User: My target is a TipAS antibiotic-recognition domain-containing protein.

Target sequence: MSQTEGARLFREAWIAGVHQHFPGEPKAGYVTPWADTPQWEREAAGSVYEQVRQFVEASDGRTSRLSREQKSRFVATCWTAQMFKHFDDPKPGYVADWSGLPAWQQETDADIFEAIEKSLS

Starting minibinder: MTKKEKLRAKKRRFYKKLENAANSFKDYLVDNDPEISKETISILETLVKNFLDEVAELLAKGEQ

Predicted structure:
């Protein structure tokens, strides 16, 4: 799967997770469709996809043994690295520790990891 | 503390958390698979090292 196709997979898994886990009506910006997603955000998603892909493949299927929390922490940490890449001084919320993220975001990040695992099986 | 010094501190804290998490993650996979090969362990160790090196480079680039 190309990095662009992986970025789209990431974005679509994020949107699906927000619809499933967000309490109430999600903000429109959270569910911006792929076609309207800014280039910097597509690049960040592609980079996180690639990091997860490499780890899943190197593990030879062992990532299936990880908890959803471990999968969520991995995605969230990779995303934070992208915030430091794309913003000179990212807002505290952009680089918040995983434990400070709302539950809907923690669940959505785990969904993203698992969507990537499925795409590689 | 200046804005630059605060940003450097944020990046250092983040990198330490990332380093700890990545190594703990790798150690978990190794410790919980008694049949894992030395070759697979070496591949995972190399992947973690390369990932950490990429992030370190990314964080340093903003300070040029």
């Amino acid at each position: 799967m190309s990095q662009t196709e992986g970025a789209r997979l990431f974005r679509e898994a994020w949107i699906a997770g927000v619809h499933q886990h967000f309490p109430g009506e999600p903000k429109a910006g959270y569910v911006t469709p792929w076609a309207d997603t800014p280039q910097w955000e597509r690049e960040a998603a592609g980079s996180v996809y690639e990091q997860v892909r490499q780890f899943v493949e190197a593990s030879d299927g062992r990532t299936s043994r990880l908890s959803r929390e471990q999968k969520s922490r991995f995605v969230a940490t990779c995303w934070t690295a992208q915030m430091f890449k794309h913003f000179d001084d990212p807002k505290p919320g952009y680089v918040a520790d995983w434990s400070g993220l709302p539950a809907w975001q923690q669940e959505t990040d785990a969904d993203i990891f698992e969507a990537i695992e499925k795409s590689l099986s | 503390m200046t804005k630059k010094e605060k940003l450097r501190a944020k990046k250092r804290r983040f990198y330490k958390k990332l380093e700890n998490a990545a190594n703990s993650f790798k150690d978990y996979l190794v410790d919980n698979d008694p049949e894992i090969s030395k070759e697979t362990i070496s591949i995972l160790e190399t992947l973690v090292k390369n990932f950490l090196d990429e992030v370190a480079e990314l964080l340093a680039k903003g300070e040029q």

What is the site like?

Reply: It is mostly helical. The binder's two helices cover a hydrophobic surface including target Phe55, Leu66, Phe74 and Phe84, bordered by charged residues such as Arg62, Arg65 and Asp89. All structures and binding effects here are computed, not measured.

User: Binder Leu47, in helix 2, touches target Gln54 and Phe55. Does p.Leu47Phe reduce binding?

Reply: No, predicted binding rises greatly. Phe47 keeps both partners and adds target Ala58 and Phe74, so the ring probably fills space that leucine leaves empty. This variant becomes the reference, the design we build on and compare against.

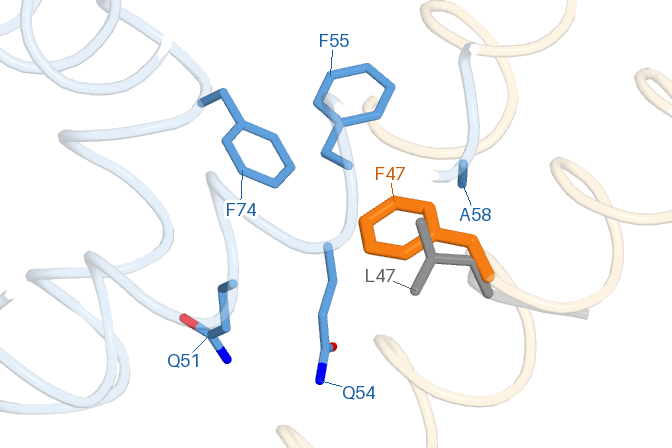
Binder p.Leu47Phe, old side chain gray and new orange, with target residues including Phe55 and Phe74 in blue. In every panel, a dashed line is a polar contact in that particular model; the discussion ignores those that don't recur across predictions.

User: Nearby, binder Leu44 rests against target Ala58 and Ser59. Can I order p.Leu44Ile without worrying about losing binding?

Reply: No, binding is predicted to drop. Ile44 keeps target Ser59 but loses Ala58, perhaps because branching near the backbone fits this spot poorly.

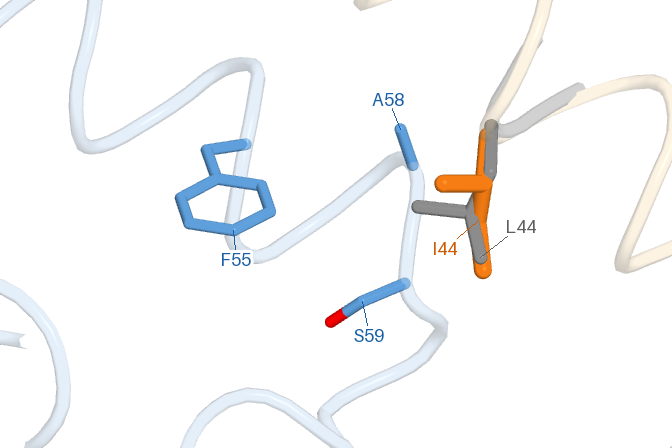
Binder p.Leu44Ile beside target Phe55, Ala58 and Ser59.

User: Ile36, in the binder's loop, contacts target Arg62. How should p.Ile36Tyr rank?

Reply: Far below the reference in predicted binding. Tyrosine still meets target Arg62, so the contacts do not explain the loss.

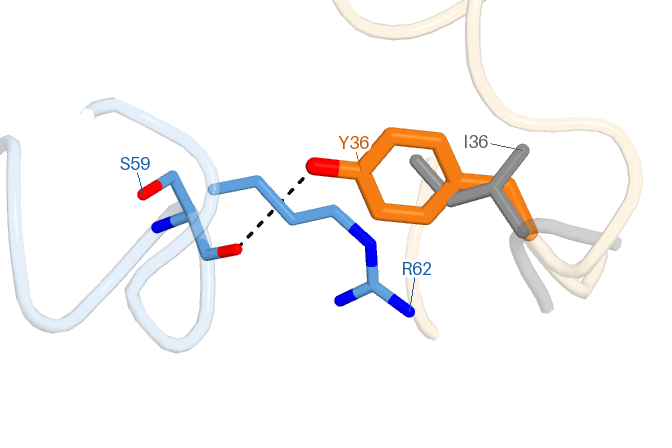
Binder p.Ile36Tyr with target Ser59 and Arg62.

User: In binder helix 1, Phe25 touches target Phe55, Gln70 and Phe74. In helix 2, Ile43 touches target Ala58, and Glu54 target Gln51. Does p.Phe25Leu/p.Ile43Lys/p.Glu54Tyr reduce binding?

Reply: No, it increases predicted binding. The old partners remain, and Leu25 adds target Leu66. Lys43 forms a salt bridge with target Asp60 and a hydrogen bond to the Glu57 backbone, while Tyr54 hydrogen-bonds to target Ser47 and Gln82. Binder Thr40 also engages target Ser59 and Asp60. Better fit and polar pairing may both contribute, but no substitution is isolated. All three carry forward into the new reference.

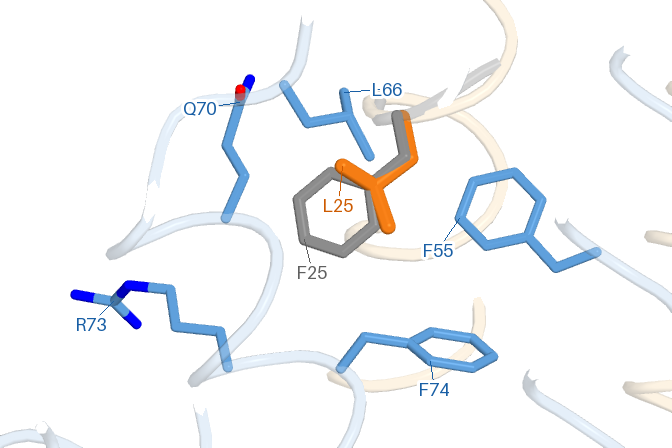
Binder p.Phe25Leu among target Phe55, Leu66, Gln70 and Phe74.

User: Along binder helix 1, Phe14 covers target Thr77, Thr80, Ala81 and Phe84; Leu18 meets target Thr77; and Leu29 meets target Phe55, Arg62 and Leu66. Can I order p.Phe14Arg/p.Leu18Gly/p.Leu29Val without losing binding?

Reply: No, expect weaker binding. Arg14 gains a salt bridge to target Asp97 and a hydrogen bond to the Val95 backbone, but loses Thr77 and Ala81. Gly18 only grazes target Thr77, and Val29 retains just target Arg62. The combined loss of packing probably outweighs the polar gains.

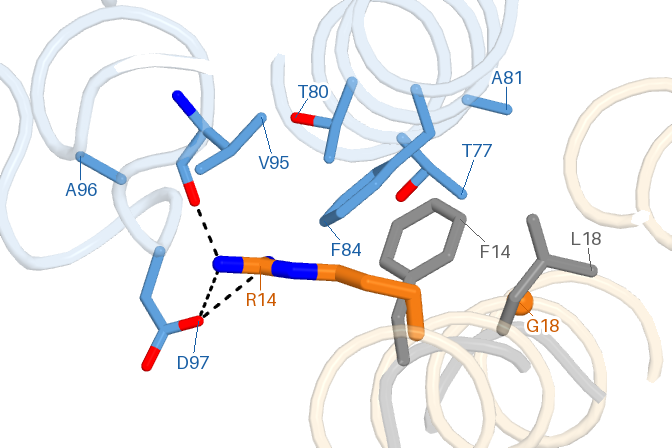
Binder p.Phe14Arg/p.Leu18Gly near target Thr77, Phe84, Val95 and Asp97.

User: Binder Leu44 now lies against target Phe55, Ala58 and Ser59. Where should p.Leu44Asp rank?

Reply: Far below the reference, by prediction, with no reliable bound arrangement. Burying a carboxylate in place of leucine is probably costly.

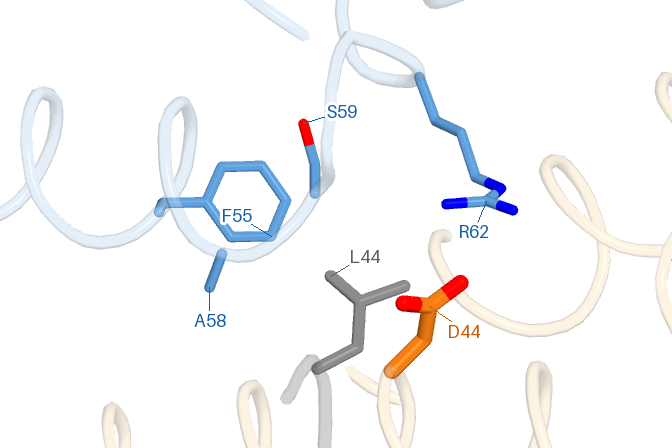
Binder p.Leu44Asp with target Phe55, Ala58, Ser59 and Arg62.

User: Leu58, late in binder helix 2, touches target Ala81 and Lys85. Does p.Leu58Ile reduce binding?

Reply: No, predicted binding holds. Isoleucine keeps both partners, suggesting that either shape fits. The reference keeps Leu58, since ties are not carried forward.

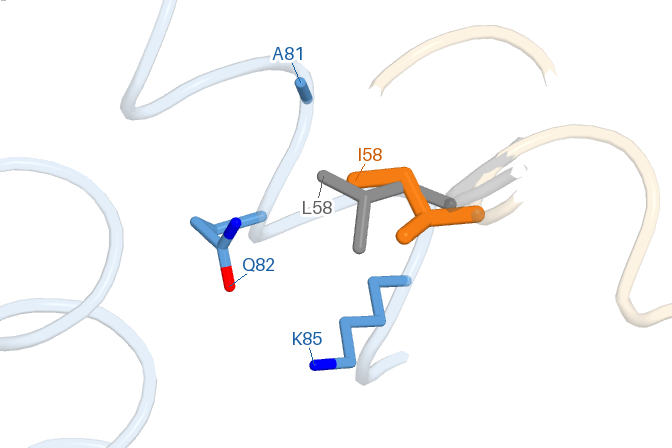
Binder p.Leu58Ile beside target Ala81 and Lys85.

User: Binder Lys43 contacts target Glu57, Ala58 and Asp60. Is p.Lys43Arg safe to order without losing binding?

Reply: Yes, binding is expected to hold steady. Arg43 hydrogen-bonds to the target's Ala58 backbone, while both it and binder Thr40 lose target Asp60. Those contacts seem dispensable or replaceable.

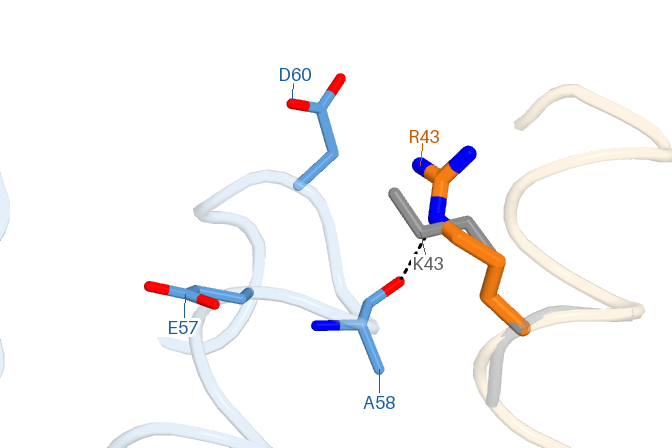
Binder p.Lys43Arg with target Glu57, Ala58 and Asp60.

User: Binder Tyr28, in helix 1, touches target Leu66 and Gln70. Asn50, in helix 2, has no consistent partner, and Leu58 meets target Ala81 and Lys85. How should p.Tyr28Phe/p.Asn50Glu/p.Leu58Ile rank?

Reply: Level with the reference in modelled binding. Phe28 and Ile58 preserve those contacts, and Glu50 remains unengaged. The binder's Tyr28 hydroxyl therefore looks unnecessary.

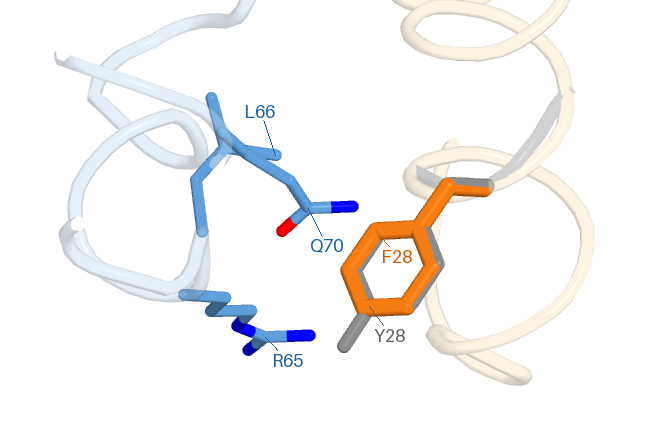
Binder p.Tyr28Phe near target Arg65, Leu66 and Gln70.

User: Binder Leu29 sits against target Phe55, Arg62 and Leu66. Does p.Leu29Val alone reduce binding?

Reply: No, computed binding holds, although the shorter valine loses target Leu66. This suggests that the earlier drop involving it owes more to replacing binder Phe14, Leu18 or both.

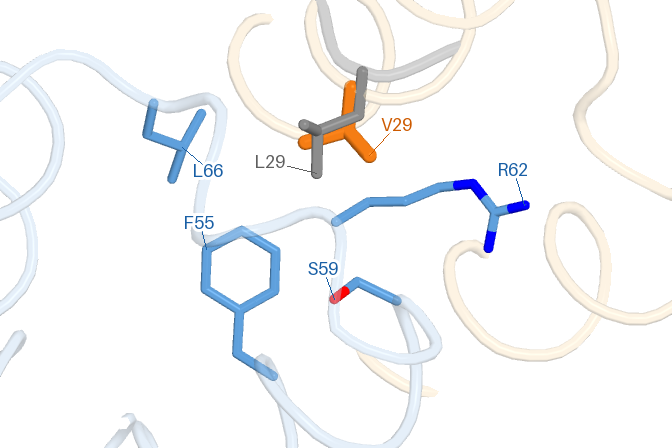
Binder p.Leu29Val with target Phe55, Arg62 and Leu66.

User: Binder Tyr54 hydrogen-bonds to target Ser47 and Gln82 and leans on Gln51. Can I order p.Tyr54Glu without sacrificing binding?

Reply: Yes, predicted binding stays steady. Glutamate keeps target Gln51 but loses both hydrogen bonds. The earlier gain thus probably depends more on binder Leu25, Lys43 or both than on Tyr54.

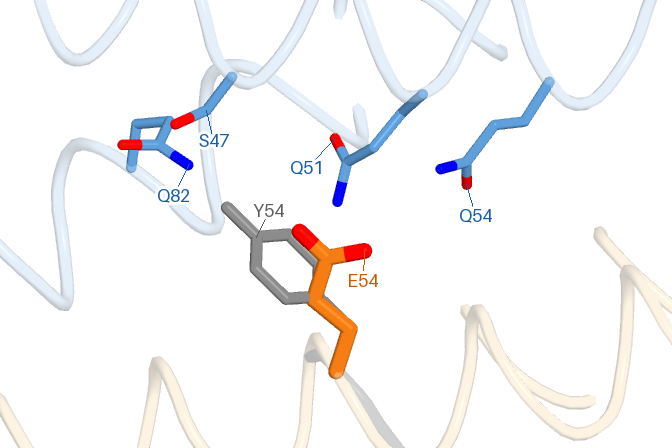
Binder p.Tyr54Glu beside target Ser47, Gln51 and Gln82.

User: Binder Leu25, Leu44 and Phe47 all touch target Phe55, and the first and last also reach Phe74. Where should p.Leu25Arg/p.Leu44Pro/p.Phe47Asp rank?

Reply: Far below the reference in the predictions, which cannot place the binder confidently. Buried charges and a helix-disrupting proline are plausible causes, though their effects cannot be separated.

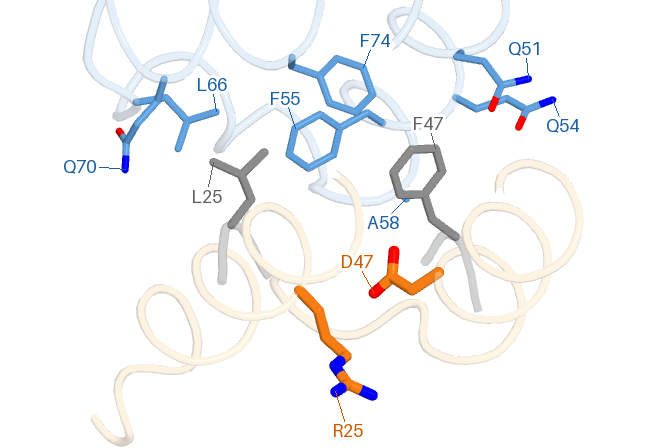
Binder p.Leu25Arg/p.Phe47Asp, overlaid on the reference pose, near target Phe55, Leu66 and Phe74.

User: Early in binder helix 1, Lys3 forms a salt bridge with target Asp89, and Lys11 touches target Phe84. Binder Tyr54 meets target Ser47, Gln51 and Gln82. Does p.Lys3His/p.Lys11Phe/p.Tyr54Asn reduce binding?

Reply: Yes, predicted binding falls. His3 trades the salt bridge for a hydrogen bond, and Asn54 merely brushes target Gln51. Phe11 keeps target Phe84, but binder Leu7 and Lys10 lose it. Since glutamate is tolerated at binder position 54, the helix 1 changes may matter, though asparagine cannot be ruled out.

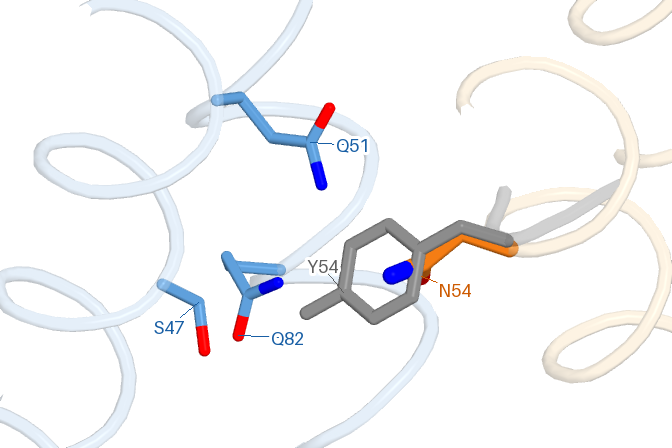
Binder p.Tyr54Asn with target Ser47, Gln51 and Gln82.

User: In binder helix 1, Lys10 touches target Phe84, Lys17 pairs with target Asp97, and Asn32 skims target Arg65. Can I order p.Lys10Met/p.Lys17Tyr/p.Asn32Glu without losing binding?

Reply: Yes, binding is expected to hold. Met10 keeps target Phe84, Tyr17 exchanges the salt bridge for a hydrogen bond to target Arg73, and Glu32 scarcely reaches target Arg65. These changes may be minor or may offset each other.

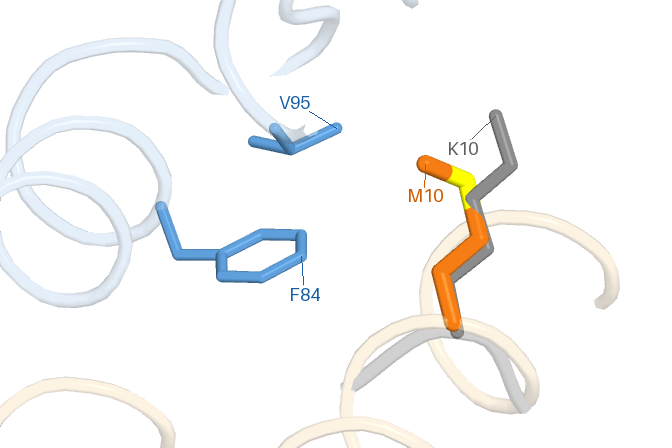
Binder p.Lys10Met near target Phe84 and Val95.

User: Binder Tyr28 meets target Leu66 and Gln70; Lys43 meets target Glu57, Ala58 and Asp60; and Leu58 meets target Ala81 and Lys85. How should p.Tyr28Phe/p.Lys43Arg/p.Leu58Ile rank?

Reply: Level with the reference, by prediction. Phe28 and Ile58 keep their partners, while Arg43 again gives up target Asp60 and bonds to the Ala58 backbone. These conservative substitutions appear compatible.

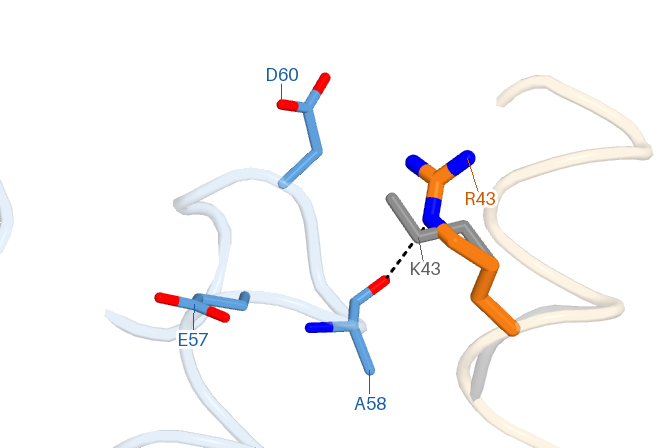
Binder p.Lys43Arg beside target Glu57, Ala58 and Asp60.

User: In binder helix 2, Thr40 contacts target Ser59 and Asp60; Leu44 contacts target Phe55, Ala58 and Ser59; and Phe47 contacts target Gln54, Phe55, Ala58 and Phe74. Does p.Thr40Glu/p.Leu44Tyr/p.Phe47Met reduce binding?

Reply: Yes, predicted binding falls sharply. Glu40 forms a salt bridge with target Arg62, but Tyr44 retains only target Ser59, and Met47 loses target Gln54 and Phe74. Binder Leu25, Asp33 and Ile36 also lose contacts, suggesting a disturbed fit that the new charge pair cannot offset.

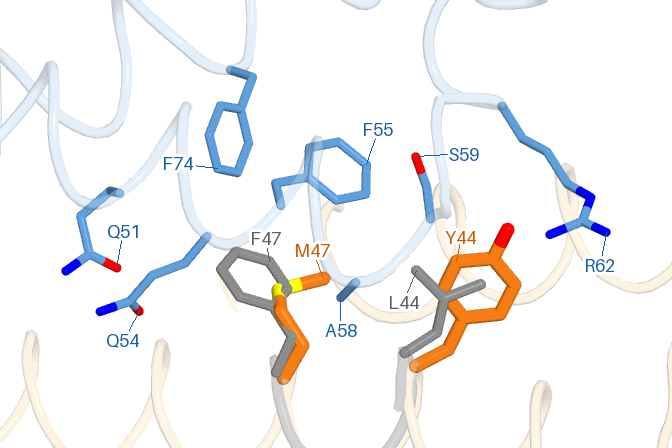
Binder p.Leu44Tyr/p.Phe47Met among target Phe55, Ala58, Ser59 and Phe74.

User: Binder Leu25 touches target Phe55, Leu66, Gln70 and Phe74; Lys43 pairs with target Asp60; and Leu44 touches target Phe55, Ala58 and Ser59. Can I order p.Leu25Phe/p.Lys43Arg/p.Leu44Arg without risking binding?

Reply: No, a large drop is predicted, and no dependable pose emerges. Binder Phe25 and Arg43 are each accommodated in other designs, so the likeliest cause is Arg44 bringing bulk and charge into a hydrophobic spot.

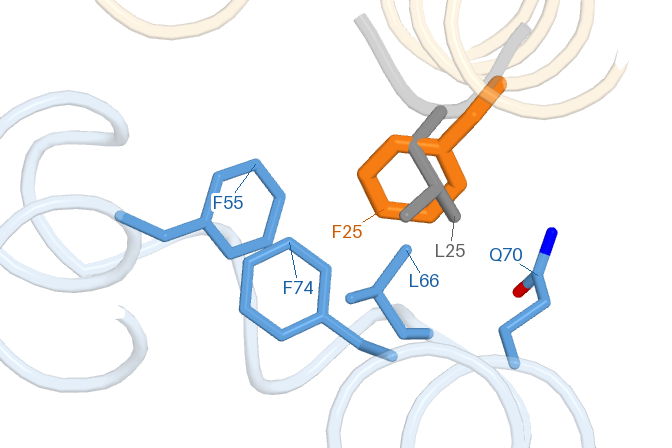
Binder p.Leu25Phe with target Phe55, Leu66, Gln70 and Phe74.

User: Which design ranks best overall?

Reply: The one carrying p.Phe25Leu/p.Ile43Lys/p.Leu47Phe/p.Glu54Tyr. It has a confidently modelled interface and is predicted to bind far better than the start.

Its sequence: MTKKEKLRAKKRRFYKKLENAANSLKDYLVDNDPEISKETISKLETFVKNFLDYVAELLAKGEQ

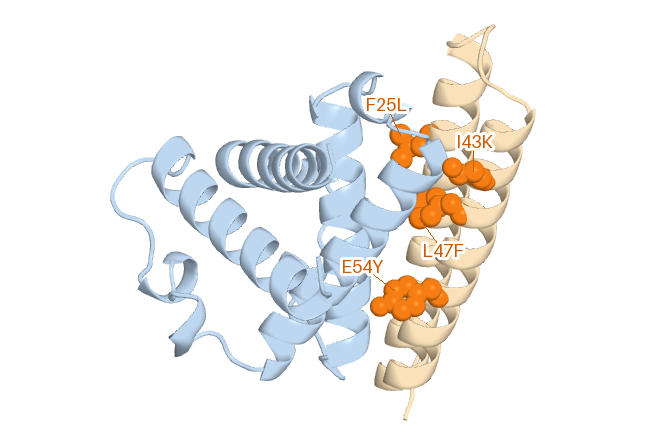
The final complex, with the target pale blue, the binder pale orange and side chains differing from the start as orange spheres.

User: What does this target want from a binder?

Reply: The predictions favor closely fitted hydrophobic side chains around target Phe55, Ala58 and Phe74. On the binder, that means phenylalanine at 47, leucine at 44, where even isoleucine falls short, and a nonpolar residue such as leucine at 25. They also favor keeping binder Ile36 against target Arg62, and probably the binder's Phe14 and Leu18 pair over target Thr77.

Binder positions 28, 29, 43 and 58 accept conservative substitutions, and 54 takes tyrosine or glutamate, so several polar contacts appear optional. Avoid tyrosine at binder position 36, charge or proline in the hydrophobic centre, and giving up packing to gain a salt bridge.